Design review of a minibinder against a HicB family antitoxin

The binder covers a surface of a bacterial HicB family antitoxin where a glycine- and leucine-rich loop lies beside a helix bearing both hydrophobic and acidic side chains.

Target sequence: MKKSNHYLKIVEWSEEDQCYVGTCPGLMLGGIHGDDEAKVYKELCQAVEEWIEIYQKDQDPLPESTAGKEYSGKFVVRVGRDLHKALAIDALRHGESLNAYCVNKLREERSPNEGNRRMQGSSRRACTPSSSKKTLMHPSRRFRENRDDV

Starting binder, a helical design of 68 residues: QIIELFLELLRMFRSPPEQIDWKELYELFEKLLEEVAKETGGDEDAAKELRQQFIRMMKPHQKEAKKQ

Here is the predicted structure of the unmutated complex.
Amino acid sequence: MKKSNHYLKIVEWSEEDQCYVGTCPGLMLGGIHGDDEAKVYKELCQAVEEWIEIYQKDQDPLPESTAGKEYSGKFVVRVGRDLHKALAIDALRHGESLNAYCVNKLREERSPNEGNRRMQGSSRRACTPSSSKKTLMHPSRRFRENRDDV
Amino acid sequence: QIIELFLELLRMFRSPPEQIDWKELYELFEKLLEEVAKETGGDEDAAKELRQQFIRMMKPHQKEAKKQ
Repeated sequence: MKKSNHYLKIVEWSEEDQCYVGTCPGLMLGGIHGDDEAKVYKELCQAVEEWIEIYQKDQDPLPESTAGKEYSGKFVVRVGRDLHKALAIDALRHGESLNAYCVNKLREERSPNEGNRRMQGSSRRACTPSSSKKTLMHPSRRFRENRDDV
Repeated sequence: QIIELFLELLRMFRSPPEQIDWKELYELFEKLLEEVAKETGGDEDAAKELRQQFIRMMKPHQKEAKKQ
């Protein structure tokens, strides 16, 4: 059982630093910088081991795990009054509980729909579909929008 | 020189964790390691001790950052 497995190690390209940066958030501060991604990862692994060793030598409790955690599926988000009201009304319009509505929206943002979120931010398409949920079949519409085609 | 590098490291650690330029701090530490390697002929034990001291200097800042 390696304790380092409980900590998420990240190596990514930094546009600001123009190099790879390896970090282990929640355990070590700072990061390993370098032009060779594999070397950065190797050095990061070594640094994580050294940080864990020092915590243990000093008899300090290790920081909370960041990898391999179990999650209950419940958490609290304070969304503010206005968004709470908007979400509650939107859930009613969709015939869903607030919880189900929010879960569906969060799933849409996480799956391959990330691209959709960016496309949805494209001003070209107004978010017309809220009501067309029922007409998923169209290639249209019923039709009326003056016409459907589409 | 070693003493100047070490004193500059200590100066940087006076700042709160969110104000520290961690890239610059690590670069400074790498320079310190290089100078120590020159003076000790590449003594691995000396390098290891210096890395441990560096981590011990950072560890209190990690605890402070976590309290946020």

All structures and binding outcomes here come from computation, and none has been measured.

On the binder's second helix, W22 and Y26 cover target L29 and G30, and K23 pairs with target D17. On its third, I55 and M58 lie against target W51, Q62 meets the target loop, and R51, R56 and K59 form salt bridges with the target's acidic patch of E50, D58 and D60. Each trial modifies the current lead, initially this design.

Trial 1 makes D45K, H61A and Q62M, and the predicted effect is negative. Methionine lies along the target loop but cannot keep glutamine's hydrogen bond to the backbone of target G26, a plausible cost. The binder shifts, while its positions 45 and 61 still make little or no contact.

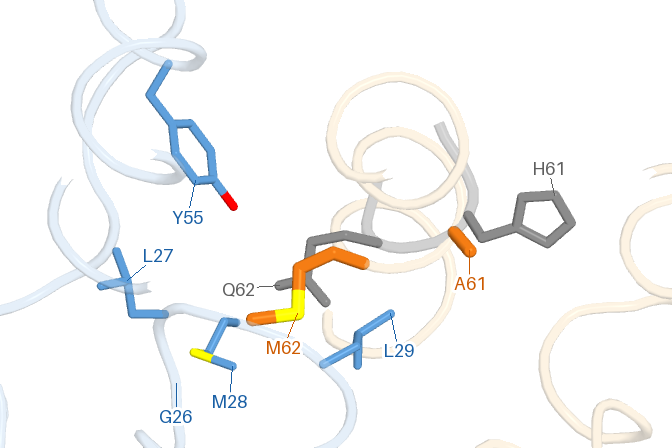
Q62M and H61A by target G26 to L29, with old side chains gray, new ones orange and target residues blue. In every panel, a dashed line is a polar contact in that particular model; the description keeps to bonds found in a majority of the models.

Trial 2, with K23R, R51D and R56Y, is computed to be strongly unfavorable and yields no reliable pose. The original arginines pair with target E50 and D58, so losing both charges and facing that glutamate with an aspartate probably hurts.

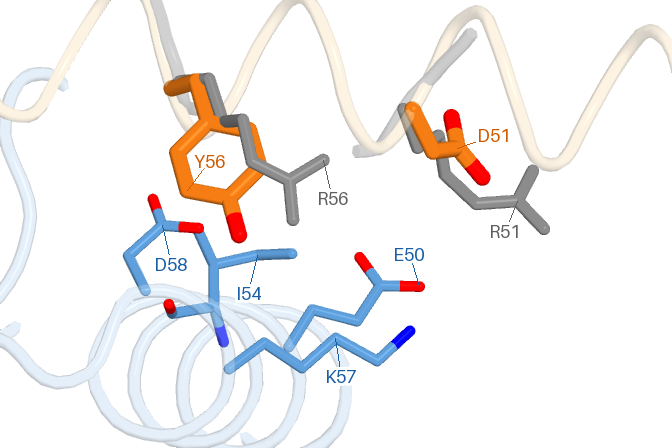
R56Y and R51D, overlaid on the earlier pose, near target E50, I54 and D58.

In trial 3, L50V with Q62R is inferior by the score. Binder L50 has no stable target contact, whereas Q62 bonds to the target loop. The variant's placement is uncertain, leaving the cause open.

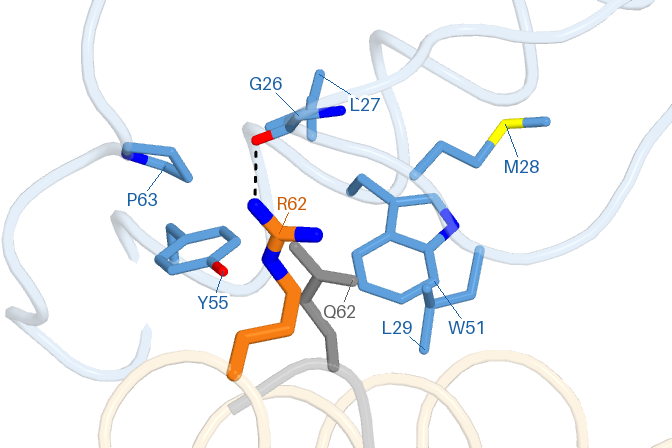
Q62R beside target G26 to L29 and Y55.

Trial 4 pairs E49A with Q62R and is expected to give a weaker binder. Arginine keeps the bond to target G26 and adds one to target Y55, while binder position 49 stays out of contact. However, the binder shifts and K23 loses its salt bridge to target D17, which may contribute.

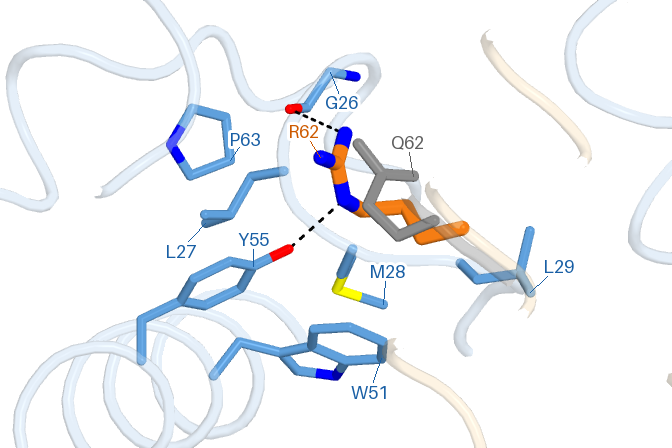
Q62R with target G26, L27, Y55 and P63.

Trial 5 combines Q52L, F54Y, H61A and Q62R, and the predicted effect is positive. Where glutamine touched only target I54, leucine also lies against target E50 and E53, whose carbon stems can suit a nonpolar neighbor. Binder R62 donates hydrogen bonds to the backbones of target G26 and L27, while Y54 and A61 make little or no contact. Binder Y26 moves to target I32 and H33, and K23 trades its salt bridge with target D17 for a backbone bond. Since Q62R also appears in two inferior variants, leucine is a plausible contributor, but no mutation is isolated. All four enter the current lead.

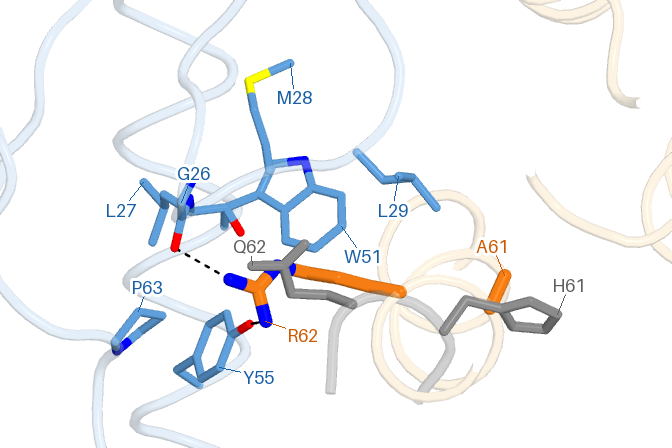
Q62R and H61A near target G26 to L29.

For trial 6, K48E, R51Q, L52K and R56A are computed to be highly unfavorable. No dependable complex emerges, probably because the mutations remove the partners of target E53, E50 and D58 and put a charge in leucine's place.

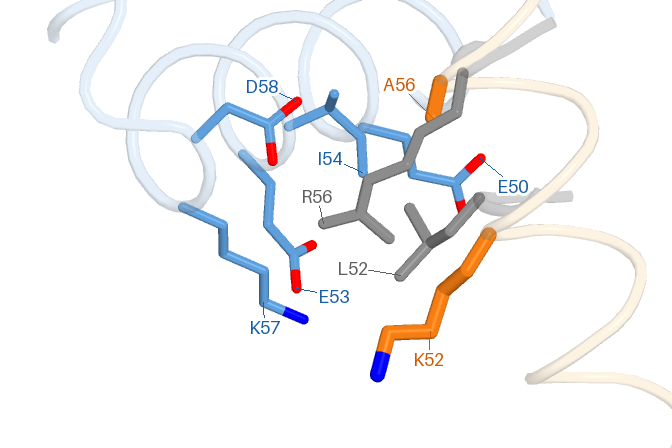
L52K and R56A, overlaid on the earlier pose, near target E53, I54 and D58.

Trial 7 introduces K23Y, L52R and R62L and is far inferior by the score. The new contacts are uncertain, but leucine's side chain cannot reproduce arginine's hydrogen bonds to the target loop. Packing at target H33 and I54 may also suffer.

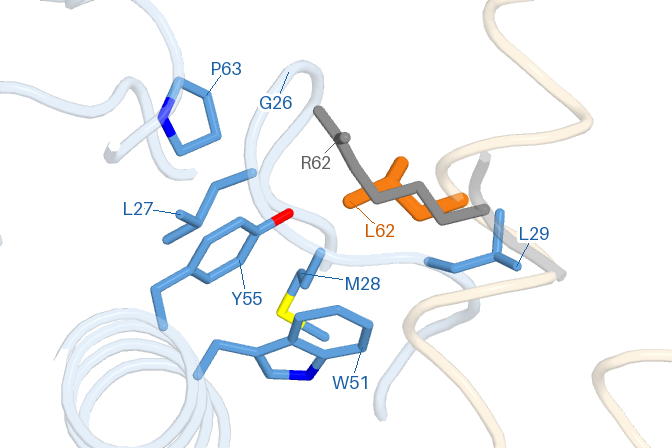
R62L, overlaid on the earlier pose, by target G26 to L29.

Trial 8, carrying W22Y, K48R, I55L and M58W, is expected to be a much weaker binder. It cannot be placed reliably. Binder I55 and M58 both rest on target W51 in the current lead, so altered branching and added bulk may spoil a close fit.

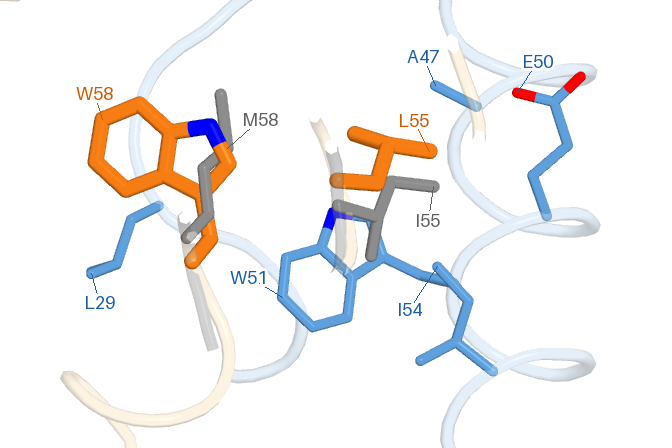
I55L and M58W near target L29, W51 and I54.

With I55M and A61Y in trial 9, the predicted effect is strongly negative, and the pose is unresolved. Flexible methionine may fit target E50, W51 and I54 less well than isoleucine, or tyrosine may crowd a spot where alanine only grazes target L29.

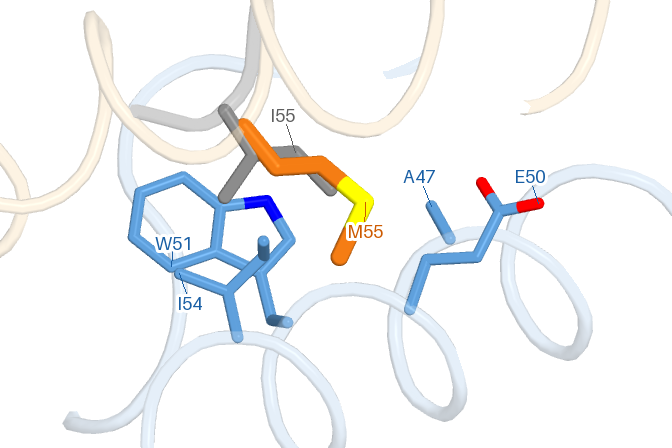
I55M, overlaid on the earlier pose, near target E50, W51 and I54.

Trial 10 reverses charges through K23E, K59E and R62E, which is computed to be very unfavorable. No trustworthy pose results. Glutamates would likely be repelled by target D17, D58 and D60, and cannot donate arginine's hydrogen bonds to the loop backbone.

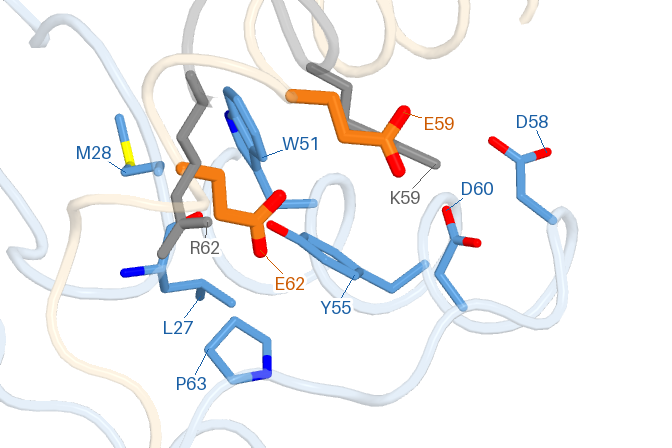
R62E and K59E, overlaid on the earlier pose, near target L27, D58 and D60.

Trial 11 makes L9I and W22Y and is superior by the score. Tyrosine covers target L29 and G30 as tryptophan did, and binder position 9 stays off the interface, so their own contacts do not explain the gain. Elsewhere, binder K59 gains contact with target Y55, and R62 with target M28. Both mutations are carried forward.

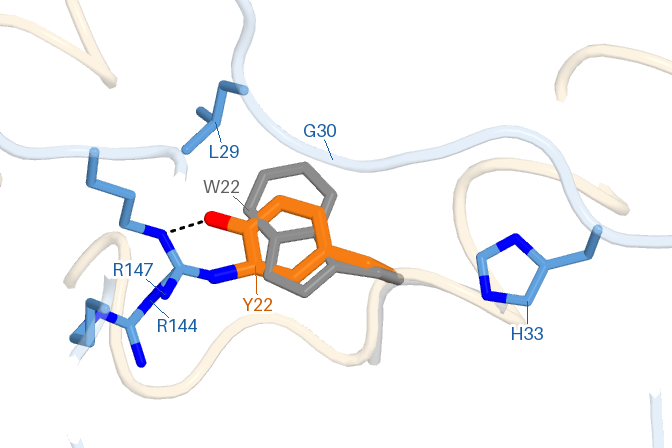
W22Y beside target L29, G30 and H33.

In trial 12, Q1S and E27D have an essentially neutral predicted effect. Neither position steadily touches the target before or after, although binder K23 loses its backbone bond to target D17. The current lead stands.

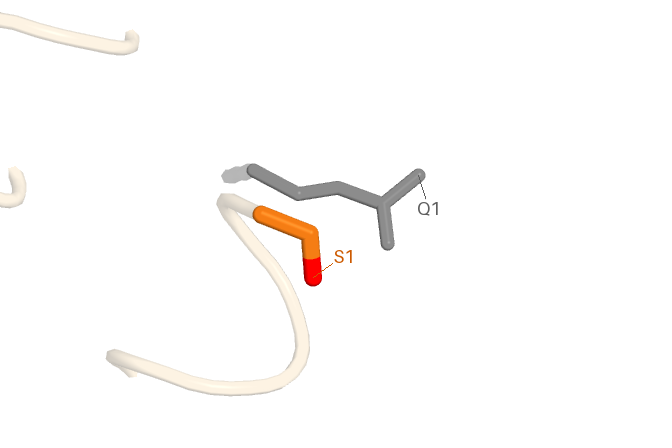
Q1S, with no target residue close enough to draw.

Trial 13 tries Y22L and M58Y, and a far weaker binder is expected. With no reliable pose, possible causes are the loss of a flat ring over target L29 and G30, and a rigid ring replacing adaptable methionine against target L29 and W51.

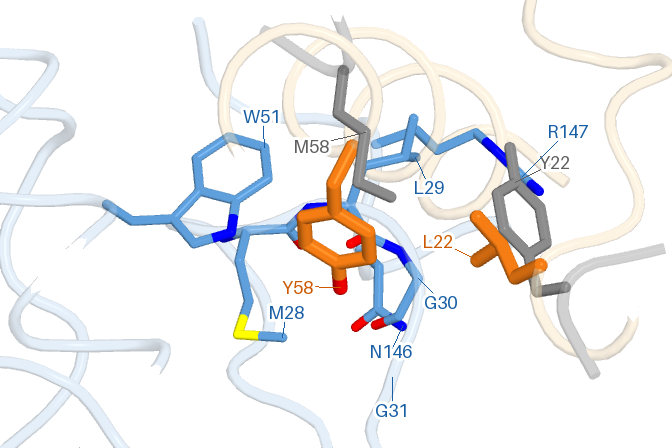
M58Y and Y22L, overlaid on the earlier pose, near target L29, G30 and W51.

Y22W, I55H and A65Y, in trial 14, are computed to be unfavorable. Histidine hydrogen-bonds to target E50 and W51 but loses isoleucine's contact with target I54, and the binder shifts. Polar bonds may be a poor exchange for that packing, though the return to tryptophan, with the same loop contacts, could also matter. Binder Y65 finds no steady partner.

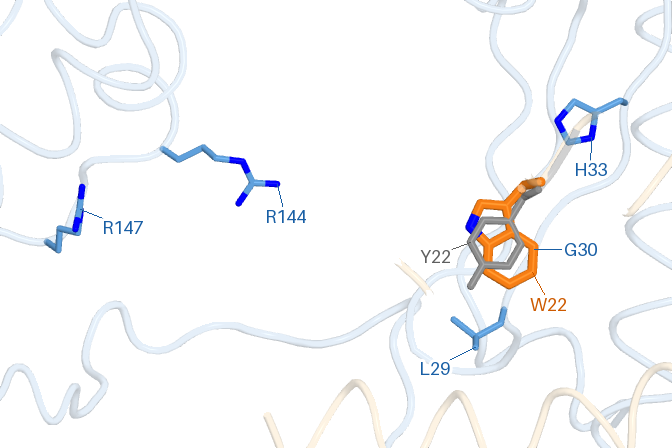
Y22W beside target L29, G30 and H33.

Trial 15 brings K23V, R51H, M58P and K66I and is greatly inferior by the score. Its pose is undetermined. Proline probably distorts the third helix where methionine met target L29 and W51, and histidine is unlikely to keep the salt bridge to target E50.

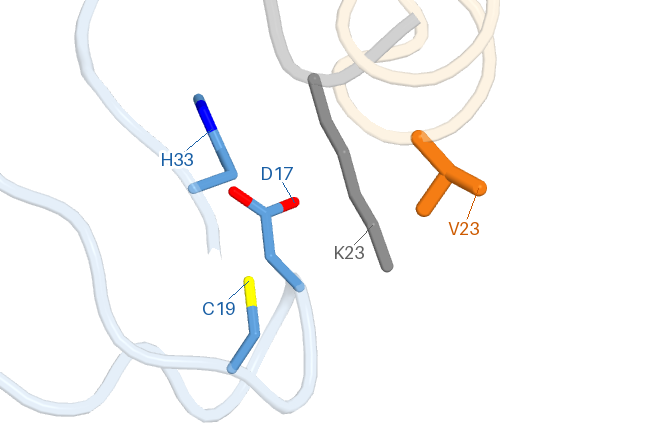
K23V, overlaid on the earlier pose, near target D17, C19 and H33.

Trial 16 makes M12R, E27D and A65I, which are computed to be favorable. Isoleucine reaches target L29, where alanine had no steady contact. Binder R12 and D27 stay off the interface, and K23 again loses its backbone bond to target D17. The added hydrophobic contact is the likeliest explanation, though it is not tested alone. All three join the current lead.

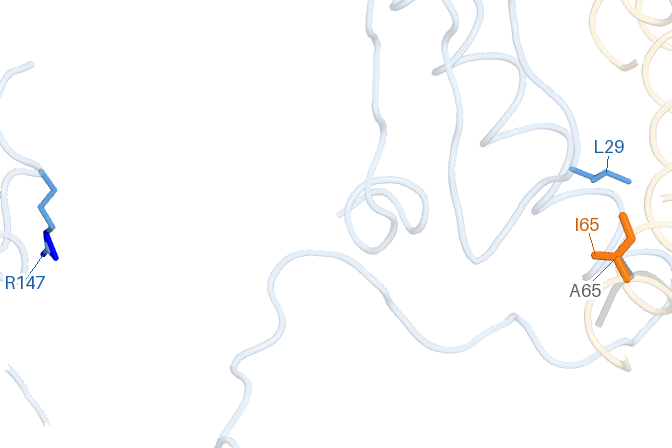
A65I near target L29 and R147.

In trial 17, Y22G, K23S, Y26D and K59I have a strongly negative predicted effect. Glycine and serine only skim the target, and aspartate bonds to the backbone of target G31 in place of tyrosine's contacts with target I32, H33 and E43. Isoleucine keeps lysine's packing but loses the salt bridges to target D58 and D60. The binder shifts, and a new bridge from its K63 to target D60 apparently cannot compensate.

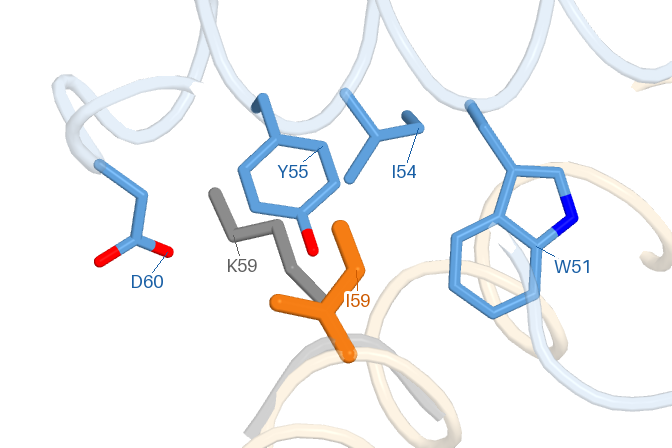
K59I near target W51, I54, Y55 and D60, with the old binder overlaid on the new pose.

Trial 18, with A47L and R62K, is expected to give a much weaker binder. Lysine pairs with target D60 instead of holding the backbone of target G26 and L27. The binder shifts and its I65 leaves target L29. As binder position 47 remains out of contact, the loss suggests that charge alone cannot replace arginine's hydrogen bonding, though A47L could affect the fold.

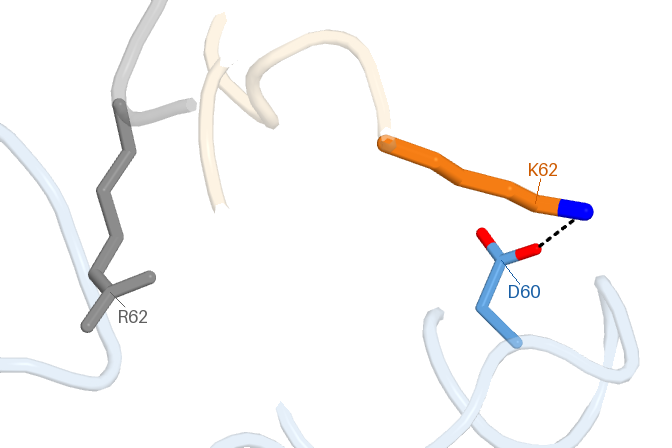
R62K near target D60, with the old binder overlaid on the new pose.

The best design is that of trial 16, far superior to the start by the score and with a confidently predicted interface. It carries L9I, M12R, W22Y, E27D, Q52L, F54Y, H61A, Q62R and A65I.

Final sequence: QIIELFLEILRRFRSPPEQIDYKELYDLFEKLLEEVAKETGGDEDAAKELRLQYIRMMKPARKEIKKQ

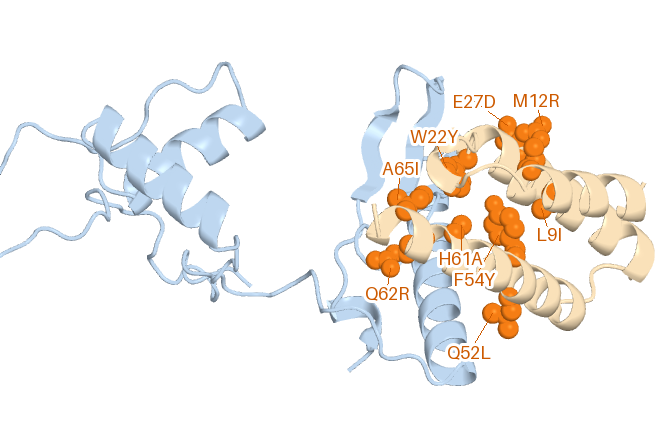
The final complex, with the target pale blue, the binder pale orange and side chains changed from the start as orange spheres.

Because the mutations come in groups, the preferences at each position are inferences. Against the target loop around L29, the predictions favor a binder with an aromatic ring at 22, preferably tyrosine, arginine at 62 for backbone hydrogen bonds, and an aliphatic side chain such as isoleucine at 65. Nearby, binder K23 and Y26 cover target H33. Against the target helix around W51 and I54, they favor nonpolar binder residues L52, I55 and M58, bordered by K48, R51, R56 and K59 to pair with the target's acids. They argue against removing or reversing those charges, shrinking the binder's aromatics at 22 and 26, reshaping its I55, placing rings or proline at 58, or treating lysine as equivalent to arginine at 62.